User: The target is chromophore lyase CpcT/CpeT 2 from Gloeobacter violaceus, possibly a single domain: MSSHNLVTLVSWLAGDFSNREQAWDAPAFFSHIRLCMRPLPWQVFEGYGLYSEQADDYDWAHPYRIVVLNLVEQPDGIIECRNYALKDTAPYLGAAREAERARLHRLTPEQLEPLPGCTFLFKREGSLFRGRVRPGKGCRVFRKGRDTYLDGEATVSADYYKSIDRGRDLESDEQVWGSVSGPFHFTKQVDFAPEVLALARP

The starting minibinder has 83 residues: GFDFNDPDAKKLLKEHKKYHDELLKEYPNPTEEQIKRQFRKAMQKAAEITTTAKGFKVLQQFTELAKEYYEAGKLEELFDMLQ

Where does it sit?

Reply: All structures and binding effects here are computed, not measured. The binder's second and third helices lie mainly against two target loops. Its Lys36, Phe39, Arg40 and Tyr70 meet target residues Pro27 to Ser31, while its Ala53, Phe56, Leu59 and Gln60 meet the stretch from Glu174 to Val180.

User: What happens on changing binder glutamine 38 to lysine and threonine 63 to valine?

Reply: Predicted binding is greatly reduced. Thr63 rests on target Phe29 and Val180, whereas Gln38 has no steady contact. The variant cannot be placed reliably, leaving the cause open.

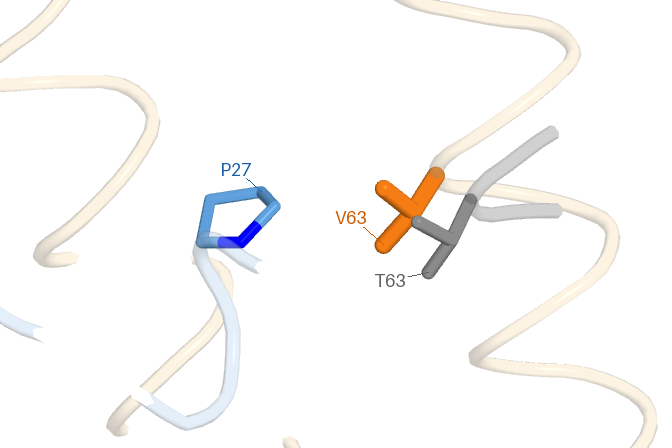
Threonine 63 to valine near target Pro27, with the old binder overlaid on the new pose: old side chain gray, new orange, target residues blue. In every panel, a dashed line is a polar contact in that particular model; the text counts only contacts that most of the models share.

User: Lysine 36 to phenylalanine and alanine 53 to valine?

Reply: This is a large predicted loss. The original residues touch target Pro27 and Glu174, respectively. Bulkier replacements may fit poorly, but the new pose is uncertain.

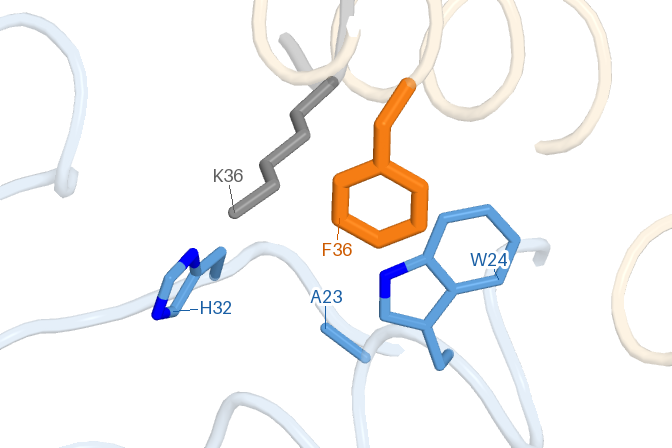
Lysine 36 to phenylalanine, overlaid, with target Ala23, Trp24 and His32.

User: Alanine 53 to serine and phenylalanine 56 to threonine?

Reply: The variant comes out far behind in the prediction, without a dependable pose. Phe56 spans target Gln175, Val176, Trp177 and Val180, a surface that little threonine probably cannot cover, though serine may contribute.

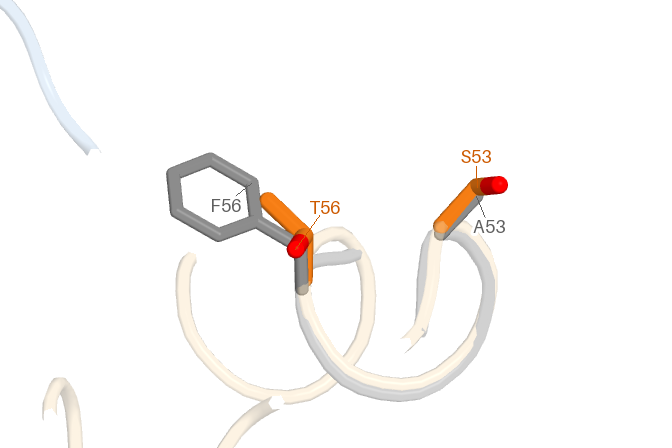
Phenylalanine 56 to threonine and alanine 53 to serine, overlaid.

User: Aspartate 21 to lysine, glutamine 34 to glutamate and glutamate 71 to lysine?

Reply: Predicted binding is slightly improved, so this replaces the start as the reference, the design that variants build on and are compared with. None of these positions steadily touches the target before or after. Elsewhere, Ala66 gains contact with target Phe29 and Lys36 loses target Pro27, but the contacts offer no clear explanation.

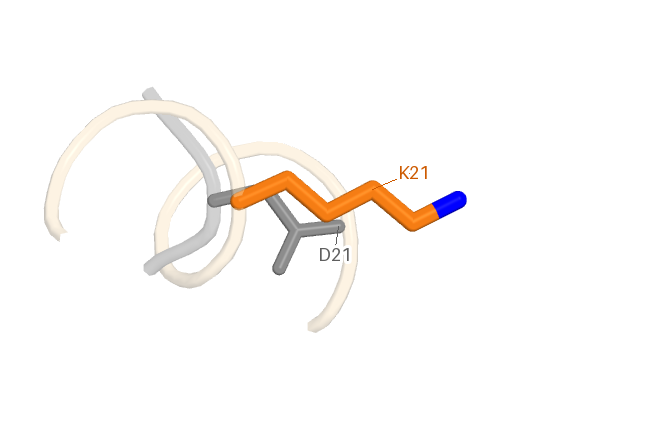
Aspartate 21 to lysine.

User: Phenylalanine 39 to isoleucine, glutamine 60 to leucine and threonine 63 to tyrosine?

Reply: Predicted binding is about unchanged, and the reference stays. Ile39 keeps target Ala28 but loses Phe29. Leu60 retains target Val180 while giving up hydrogen bonds to Gln175 and the Ser179 backbone, suggesting those are dispensable. Tyr63 touches the same residues as threonine.

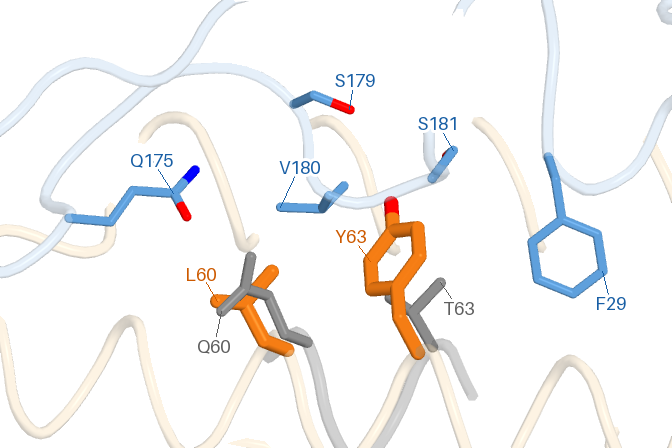
Threonine 63 to tyrosine and glutamine 60 to leucine, with target Phe29, Gln175 and Val180.

User: Alanine 53 to arginine and tyrosine 70 to histidine?

Reply: Together they are predicted to be very damaging, and no trustworthy pose emerges. Tyr70 lies along target Ala26 to Phe29. Histidine may cover that loop less well, or arginine may crowd target Glu174 despite its complementary charge.

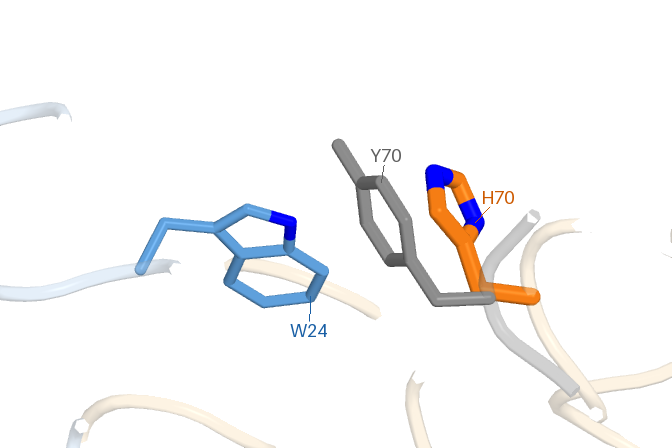
Tyrosine 70 to histidine, overlaid, with target Trp24.

User: Arginine 40 to leucine, phenylalanine 56 to glutamate and tyrosine 70 to leucine?

Reply: This variant is less likely to bind, by the model, and sits differently. Arg40's hydrogen bonds to target Pro27, Phe30 and Ser31 disappear, both leucines meet target Trp24, and Glu56 only grazes target Phe29. Replacing several anchors at once probably unsettles the original arrangement.

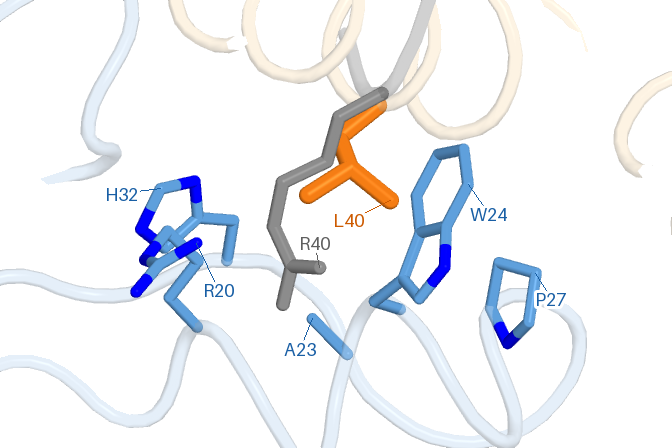
Arginine 40 to leucine, overlaid, with target Ala23, Trp24 and His32.

User: Glutamine 60 to threonine?

Reply: A large predicted gain makes this the reference. Threonine drops glutamine's hydrogen bonds and merely brushes target Val180. Meanwhile, Lys36 gains target Pro27 and Ala28, and Phe39 loses its contacts. A shorter side chain may let the binder settle better, though the contacts hardly explain so large an effect.

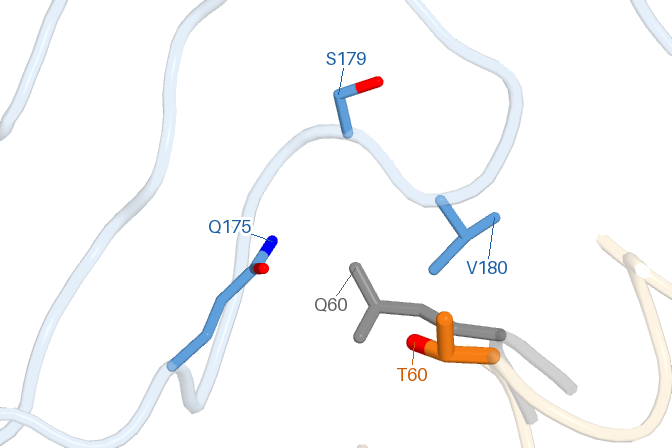
Glutamine 60 to threonine, with target Gln175, Ser179 and Val180.

User: Methionine 43 to leucine and threonine 63 to alanine?

Reply: The pair comes out ahead in the prediction and joins the reference. Unlike methionine, Leu43 rests steadily against target Phe29, which Phe39 also regains. Position 63 trades that ring for target Val180. Better hydrophobic packing is plausible, but neither change can be credited alone.

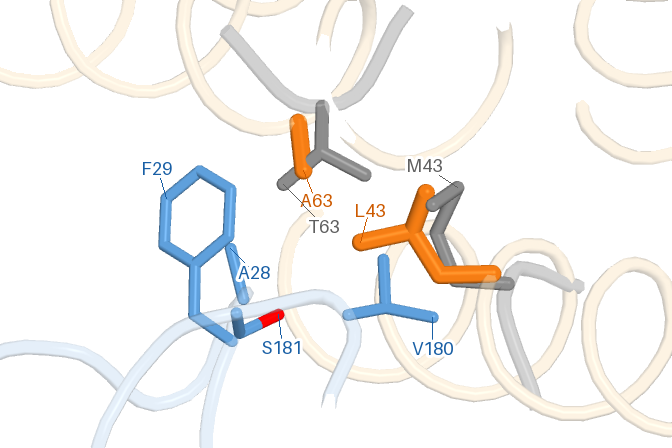
Threonine 63 to alanine and methionine 43 to leucine, with target Phe29 and Val180.

User: Arginine 40 to isoleucine and phenylalanine 56 to isoleucine?

Reply: Predicted binding is sharply reduced, and placement becomes uncertain. Isoleucine offers neither arginine's hydrogen bonds nor phenylalanine's flat face, so the hold on both target loops may suffer.

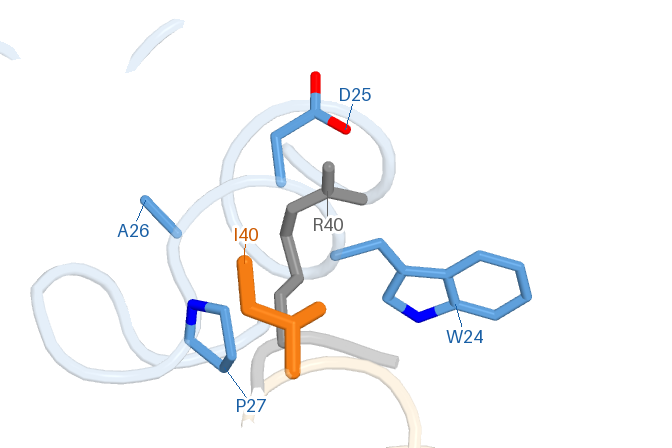
Arginine 40 to isoleucine, overlaid, with target Trp24 to Pro27.

User: Arginine 40 to lysine and threonine 60 to alanine?

Reply: These are predicted to be tolerated, without a gain, so the reference stands. Lysine loses the hydrogen bond to target Pro27 but keeps the one to Ser31, which may suffice. Alanine, like threonine, skims target Val180.

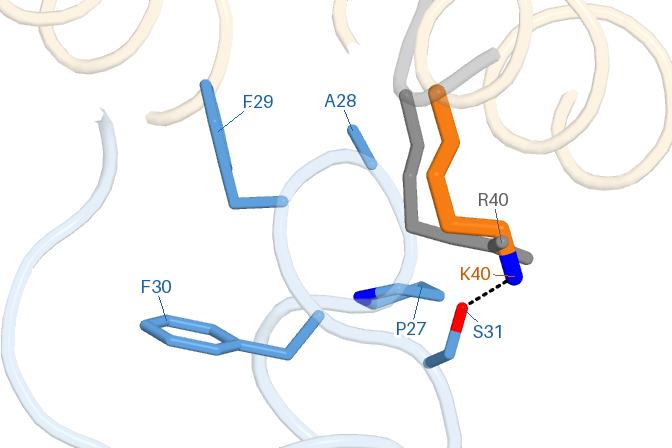
Arginine 40 to lysine, with target Pro27 to Ser31.

User: Arginine 40 to threonine and alanine 53 to arginine?

Reply: By the model, this is much less likely to bind, and it has no convincing pose. Threonine may be too short to reach target Ser31, and arginine too large beside target Glu174.

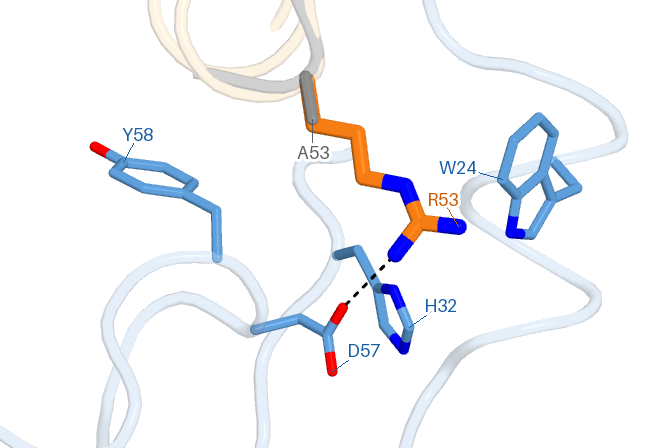
Alanine 53 to arginine, overlaid, with target Trp24, His32, Asp57 and Tyr58.

User: Alanine 66 to valine?

Reply: The predicted loss is large. Valine still touches target Phe29, but Phe39 loses that ring, and Arg40 and Phe56 lose packing against target Ser31 and Ser179, respectively. The branched side chain probably needs more room than this spot allows.

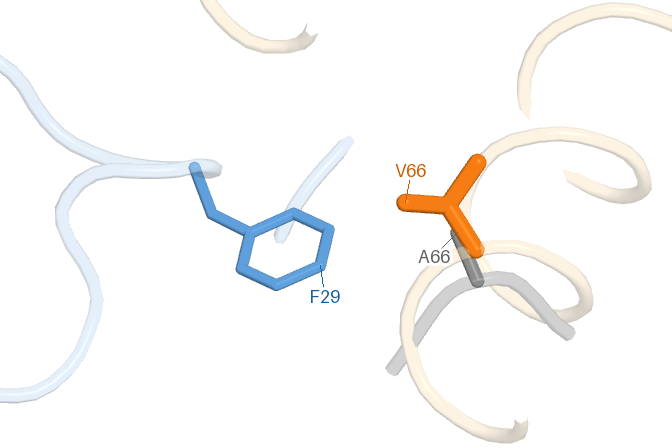
Alanine 66 to valine, with target Phe29.

User: Histidine 20 to tyrosine, glutamate 32 to aspartate and threonine 60 to leucine?

Reply: This falls far behind in the prediction, with no reliable placement. Of the original residues, only Thr60 reaches the target, lightly. Leucine may undo the benefit of a small residue there, although the other changes could matter.

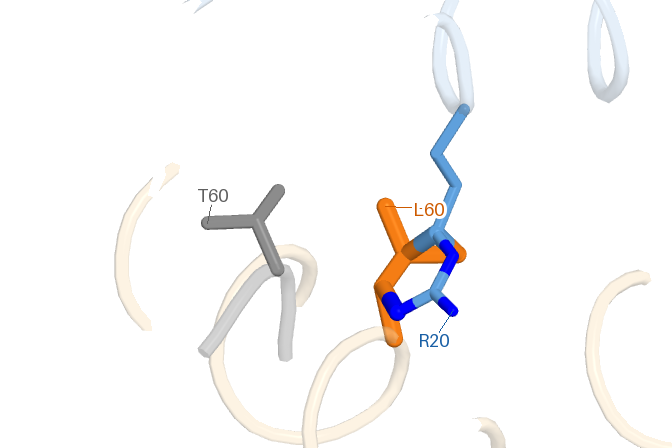
Threonine 60 to leucine, overlaid, with target Arg20.

User: Which design is best overall?

Reply: The one carrying Lys21, Glu34, Leu43, Thr60, Ala63 and Lys71. It comes out far ahead of the start in the prediction, with a confidently modelled interface.

Its sequence is: GFDFNDPDAKKLLKEHKKYHKELLKEYPNPTEEEIKRQFRKALQKAAEITTTAKGFKVLTQFAELAKEYYKAGKLEELFDMLQ

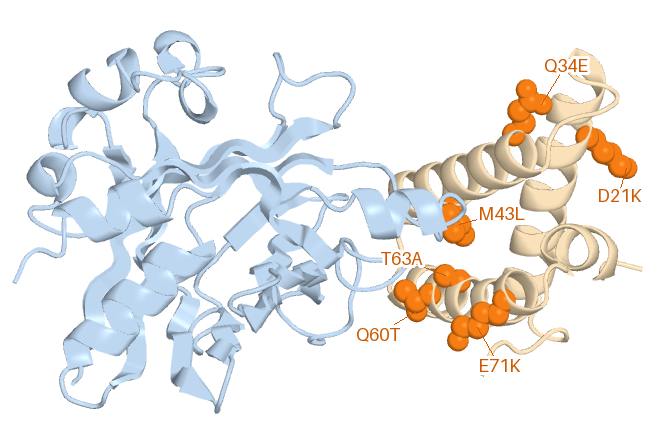
The final complex, with the target pale blue, the binder pale orange and side chains differing from the start as orange spheres.

User: What does this target want from a binder?

Reply: The predictions favor surrounding target Phe29 with the binder's Phe39, Leu43, Ala66, Lys67 and Tyr70, and laying an aromatic Phe56 across the target loop from Gln175 to Val180. Binder position 40 appears to want a long hydrogen-bond donor, arginine or lysine, for target Ser31. Binder Ala47, Thr50 and Thr51 add backbone hydrogen bonds with target Lys144 and Arg146.

Single changes support threonine over glutamine at binder position 60 and alanine over valine at 66, suggesting that both should stay small. Alanine suits 63, but tyrosine is tolerated in one combination, so no simple size rule applies there. The predictions also favor avoiding larger residues at 53, nonaromatic ones at 56 and replacements for Tyr70, although that evidence comes entirely from combined changes.